# Side-chain preferences of a minibinder against a Bacillales exonuclease domain-containing protein

Target sequence: MEIKMISDTEYTVSGVSIKDIVKQRYCVFDFESTGINHETEHITQIGAVIIENKCIQESKTFNTFIKSPKPIPKSVEQFTGIYNTQLENAPLFKDQYHDFLEFTKDSILITHAGYEFDLPLLLNECKRNELPMITNTCIDTKALFSYLYPEVTEIIWTDYLIKYYNIQDKDLRRHDALGDSILIGRIFLRIIEELQARNINDIEFIDPVIVKRFQIKPLV

Starting binder sequence: QEDLSLRDRKEILQRIYDEFERYVEQNGPSELSEKLLEKMRSLLKNDFTEEELKEVYSMVFLFR

Predicted complex (target, then binder):
């Protein structure tokens, strides 16, 4: 897998291969954090859920707060409803990472905007803690949609996909790592249905897939 | 080391606002997105810090 930045707001993905997409075990995950700069910010919540047999396994979840050396800004607390008081007694990243690796074992990882945020953030947490980076194959719903619809030139926000696939989200807490993981899982399953309707059984990013991102360079 | 001037901060905030307003037009408003638009409008009319700018940018990023 290779990620190449082609501008401040576009990157390419290549070298992703998934065979027999309906037969695979998946793990959808999402992070909450203290901020967006993956070089300076820290994970504050890990949420994940298993997909097997084209079904979200809502009894197979991972959900933990992470004690951060850096506080969440007060305005961000109030906006998200995730407070520093919830983190005071939370485990350290290093104390939870091995359990997260075990939870994801034998799974293909699913993210939304993970090539630009979640994976770089995780890599930096692993480096800070002298831990090995996860090596699982990772596919992203934003990149998959760009693969299916290369003519779409908008930024593929989560709500774009919710609207496009008419995803039920009213039963989920948005901006909660587990809730968002389940939501991303619902989106992914609709992408799988569309791939099946096109008689596509494998995902192959042989040609680079162009993905648009929201980024303001002076702030990162 | 290098702090952004108020002029630079306003220019950056305007870019964030314009992109997020486009997102809301395309995808429909929510309670959170309306609150965030209102917060950005208020900041654009006043002086604000680089930290306030980064906080707003982080809030927009939650919609990724």

The target is an exonuclease domain-containing protein from Bacillales, and the binder is a 64-residue helical minibinder. The site runs from the target helix carrying S75, V76 and F79, past D30, H112 and W157, to the tail spanning F214 to V220. Binder helices 1 and 3 make most of the contacts. No binder described here has been made or assayed; structures and outcomes alike are computed.

Each mutant is compared with the working design, the best so far, which is initially the starting binder. All swaps are in the binder.

## The binder's C-terminus and the target's tail

In the predictions, R15K + L62K appears to compromise binding. Binder R15 rests on target I216, which the shorter lysine only grazes. L62 lies against target F79 and T80; K62 gives up F79 for a salt bridge to E32 and a hydrogen bond to the S33 backbone. Burying a charge costs it its water, which may offset these new bonds. Neither swap is kept.

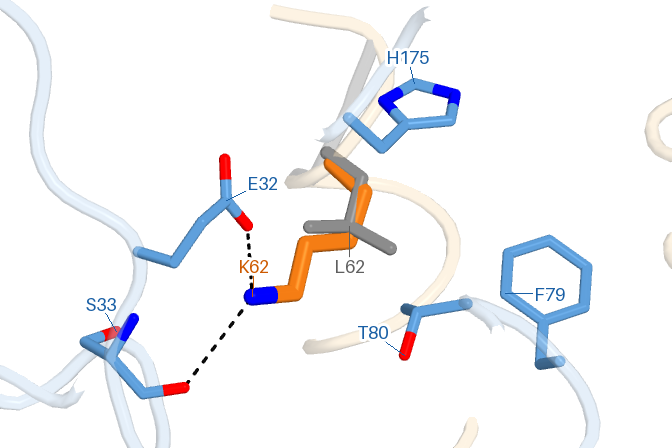
L62K near target E32, S33, F79, T80 and H175, with the old side chain gray, the new one orange and target residues blue. Here and below, any dashes link polar atoms that lie close in one sampled model; the discussion ignores those that don't recur across predictions.

My reading of the models is that I16L + R64Q greatly weakens binding. The binder's terminal R64 forms a salt bridge with target D30, hydrogen-bonds to the F31 backbone and lies against A113 and F117. Glutamine loses all of these, meeting K142 and W157 instead. In helix 1, L16 retains target F214 but not I216. The lost charge pair is a plausible cause, though the swaps are not separated.

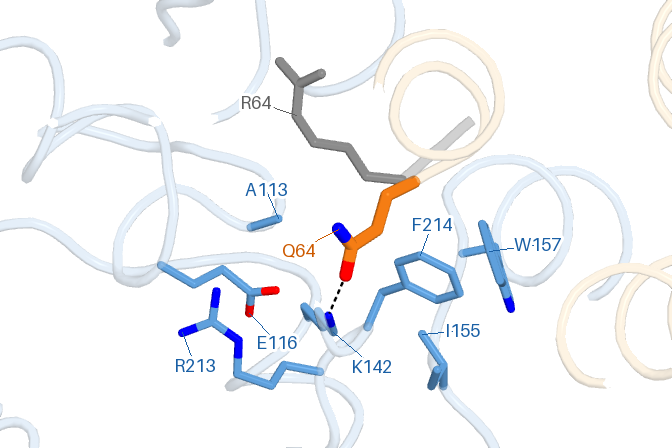
R64Q among target A113, E116, K142, I155, W157, R213 and F214.

## Around target Y160 and F79

The N27D + M59F mutant is predicted to engage the target less strongly than the working design. At the end of binder helix 1, D27 keeps the hydrogen bond to the target Y160 backbone, but stops packing against that residue and places a negative charge beside D159, where repulsion is likely. F59 touches the same target residues as methionine: S75, V76 and F79.

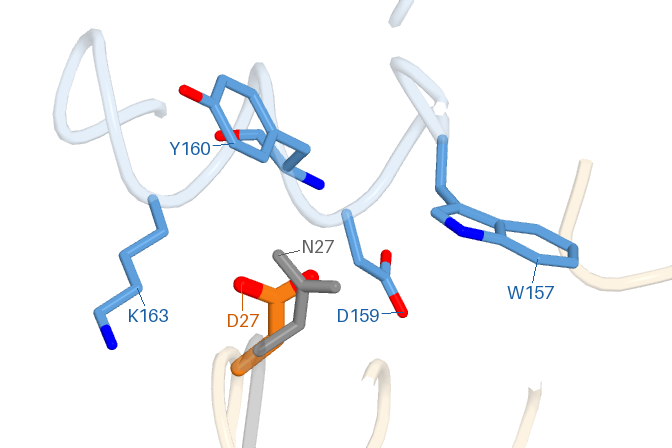
N27D beside target W157, D159, Y160 and K163.

L4K + L36I leaves the binder with weaker predicted binding. Binder L4, in the opening loop, only brushes target L219, and lysine finds no lasting partner. In helix 2, I36 still meets target F79, while binder L62 loses its contact with T80. These small changes do not clearly explain the result.

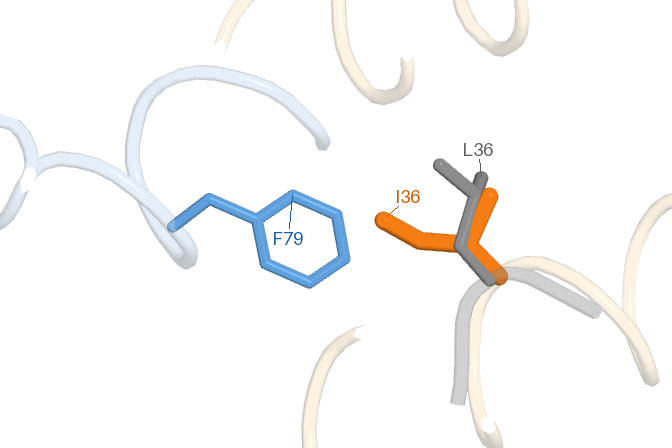
L36I next to target F79.

Under I16V + N27Y, modelled binding is essentially unaffected. Binder V16 holds target I216 but no longer reaches F214. Y27 trades the hydrogen bond to the Y160 backbone for packing across target D159, Y160 and K163. Gains and losses may cancel, and the starting binder remains the working design.

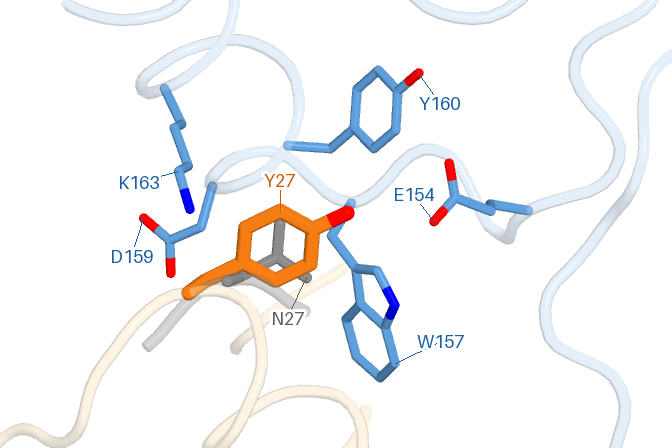
N27Y with target E154, W157, D159, Y160 and K163.

## Helix 1 and its neighbours

With R15Y + I16F + E55K, interaction with the target is expected to be strongly disfavoured. Previously, binder R15 and I16 both lay against target I216, while E55 touched P73 and hydrogen-bonded to S75. The mutant cannot be placed reliably, so its contacts are unknown. Adjacent aromatic rings may crowd the target's tail, but the charge reversal could also contribute.

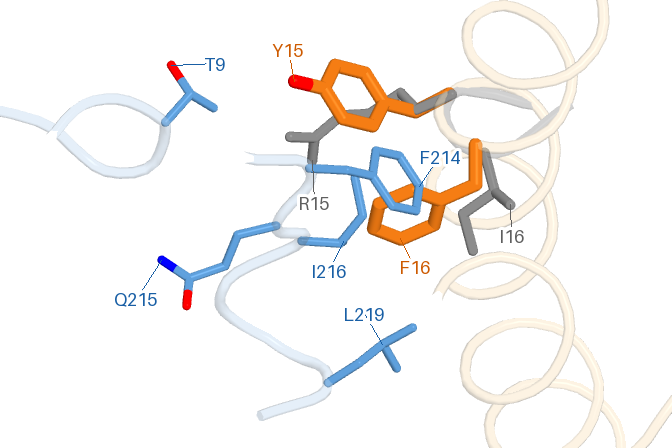
R15Y and I16F laid onto the earlier design's pose, near target T9, F214, Q215, I216 and L219.

By the calculations, F63V + R64Y appears to compromise binding severely. Binder F63 had spanned target F79 and W157, next to the R64 salt bridge with D30. Again, no trustworthy arrangement emerges. Valine has less reach and tyrosine lacks the positive charge, so both attachments may be undermined.

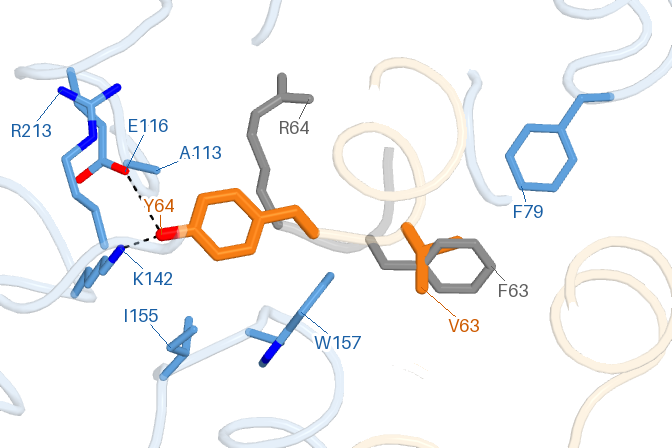
R64Y and F63V with target F79, A113, E116, K142, I155, W157 and R213.

My expectation from the models is that N27L + S58T strengthens binding. Binder L27 drops the hydrogen bond but still lies against target D159 and Y160. In helix 3, S58 made only glancing contact with target G35 and I36, whereas threonine, with its extra methyl group, packs against I36 and V76. Binder Q26 also gains a hydrogen bond to target E154. Better nonpolar coverage may explain the gain, and both swaps enter the working design.

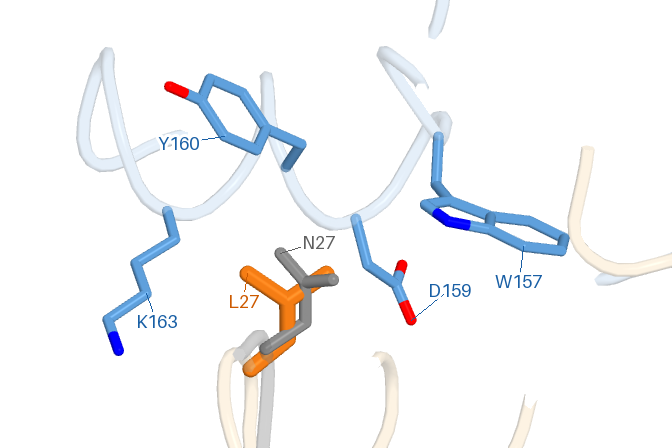
N27L beside target W157, D159, Y160 and K163.

The R15K + L32K mutant is computed to engage the target more strongly than this new working design. Binder K15 again makes little contact with target I216. K32, in helix 2, preserves the packing against target F79 and adds a hydrogen bond to its backbone, a role suited to lysine's long hydrocarbon stem and amine tip. Since R15K occurs in both a loss and a gain, its partners probably matter more. Both swaps are carried forward.

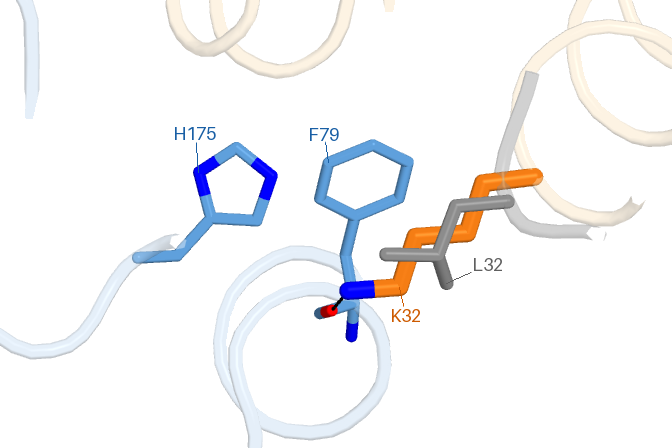
L32K near target F79 and H175.

## Along helix 3

K32F + Y57W + T58F leaves the binder about equally good in the predictions. Binder F32 keeps its packing on target F79 but cannot make the hydrogen bond. W57 adds contact with target Q215 yet loses the tyrosine's bond to the I216 backbone, and F58 spreads onto T34 and G35. The extra surface may merely repay the lost bonds, and the swaps are not kept.

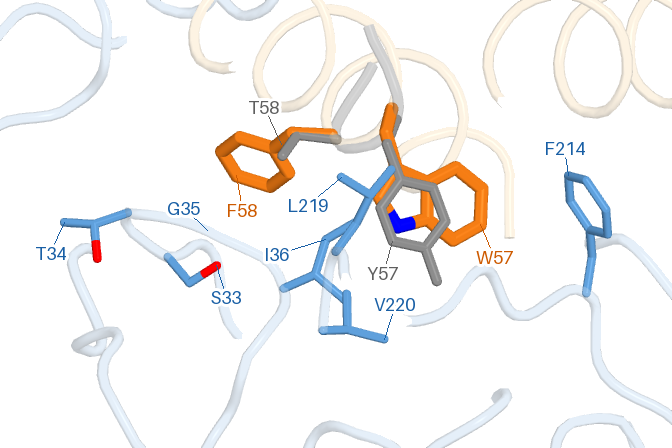
Y57W and T58F with target S33, T34, G35, I36, F214, L219 and V220.

Under F63M + R64T, predicted binding is worse. Binder M63 retains target F79 but not W157. T64 keeps the main-chain hydrogen bonds to target H112 and T158 and touches W157 and F214, but loses D30, A113 and F117. This suggests that backbone bonds cannot stand in for the original side chains.

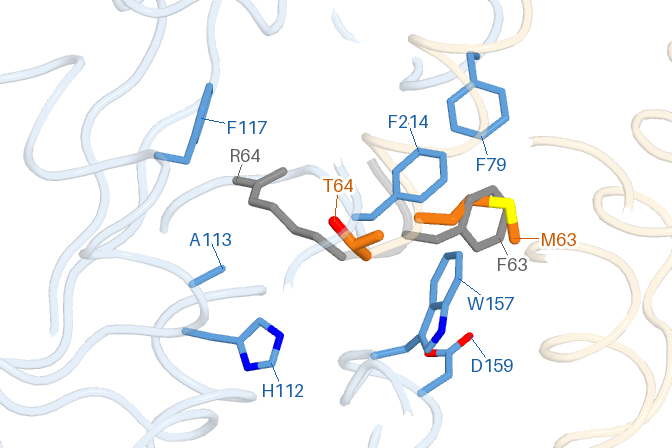
R64T and F63M among target F79, H112, A113, F117, W157, D159 and F214.

With E19I + E55N + V60A, interaction with the target is expected to be favoured. Binder E19 lay against target I155 and F214, whereas I19 meets W157 and F214, putting a nonpolar side chain against aromatic ones. N55 retains target P73 and the S75 hydrogen bond and adds V76. The smaller A60 still touches F214, which binder F61 now reaches too. Removing charge from nonpolar surfaces plausibly helps, though no swap is isolated. All three join the working design.

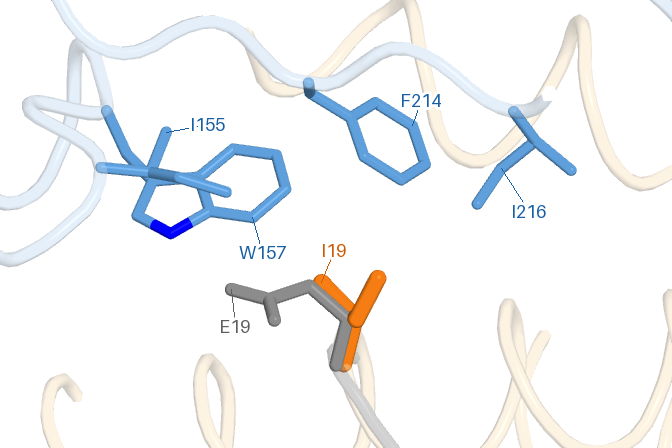
E19I with target I155, W157, F214 and I216.

## The outer contacts of helix 1

According to the models, Y23H + K54S appears to be neutral. Like tyrosine, binder H23 offers a ring to target W157 and a hydrogen bond to D159. S54 loses the lysine's contact with target L219, which may be dispensable. The working design is unchanged.

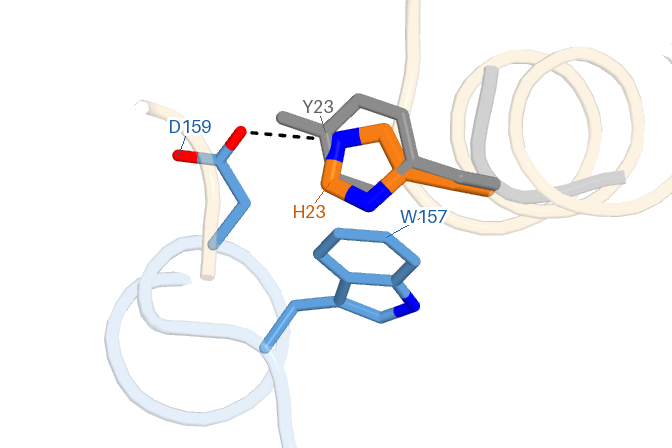
Y23H beside target W157 and D159.

My reading of the predictions is that I12V + Y23H + L62T leaves binding about the same. Binder V12 keeps target L219 but loses P218, and H23 behaves as before. T62 only skims target F79, T80 and H175 and loses the backbone bond to H175, while binder R64 regains its bond to the F31 backbone. If so little contact suffices at position 62, the earlier lysine may have suffered from its charge or length more than from lost packing. None of these swaps is kept.

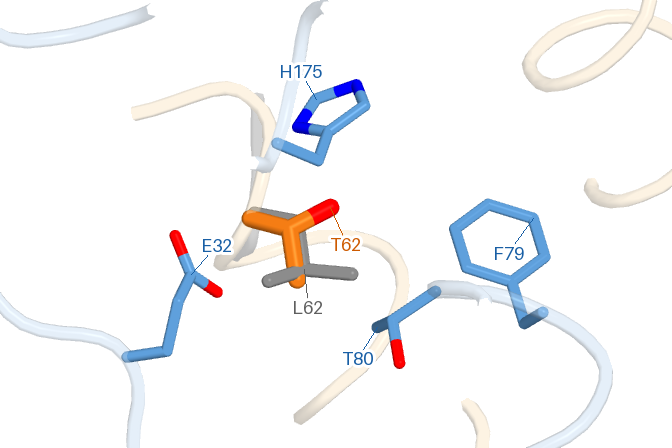
L62T near target E32, F79, T80 and H175.

The I12V + Q26V mutant is predicted to engage the target about as strongly as the working design. Binder V12 again loses target P218. V26 retains its backbone bond to target K163 but cannot hydrogen-bond to E154, which instead forms a salt bridge with binder R22, perhaps in compensation. The swaps are not adopted.

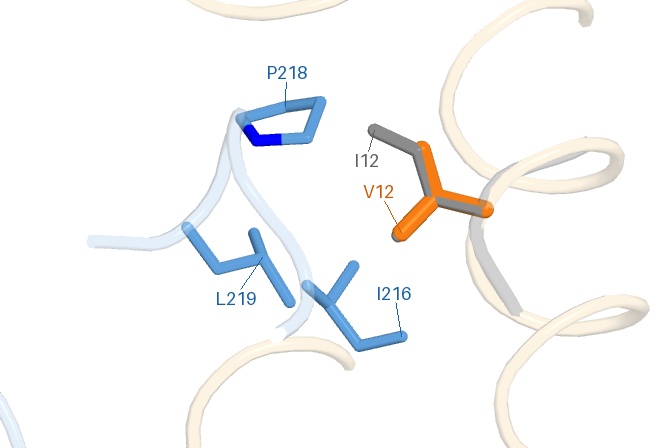
I12V with target I216, P218 and L219.

## The interface as a whole

The best design carries R15K, E19I, N27L, L32K, E55N, S58T and V60A. Its interface is modelled with confidence, and its predicted binding is far better than that of the starting binder.

Final binder sequence: QEDLSLRDRKEILQKIYDIFERYVEQLGPSEKSEKLLEKMRSLLKNDFTEEELKNVYTMAFLFR

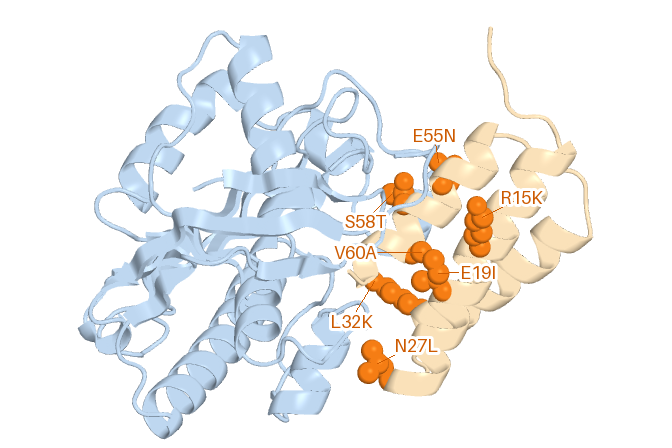
The final complex, with the target pale blue, the binder pale orange and side chains that differ from the start as orange spheres.

The predictions favour a binder ending in F63 and R64, with the ring spanning target F79 and W157 and the positive charge paired with D30. Every mutant replacing R64 fares worse, although each carries another swap. Along binder helix 3, the favoured set is an aromatic residue at 57 against the target's tail, threonine at 58 against I36 and V76, a neutral hydrogen-bonding side chain at 55 for S75, and a small one at 60.

Elsewhere, the models favour aliphatic residues at binder positions 19 and 27, a hydrogen-bonding ring at 23 for target D159, and lysine at 32 for F79. Isoleucine or valine suits position 16, while 12, 26 and 54 seem tolerant of smaller residues. Since all swaps come in combinations, the cautions are inferences: avoid an acid at 27, lysine at 62, leucine at 16 or paired aromatics at 15 and 16, and above all the loss of the terminal arginine.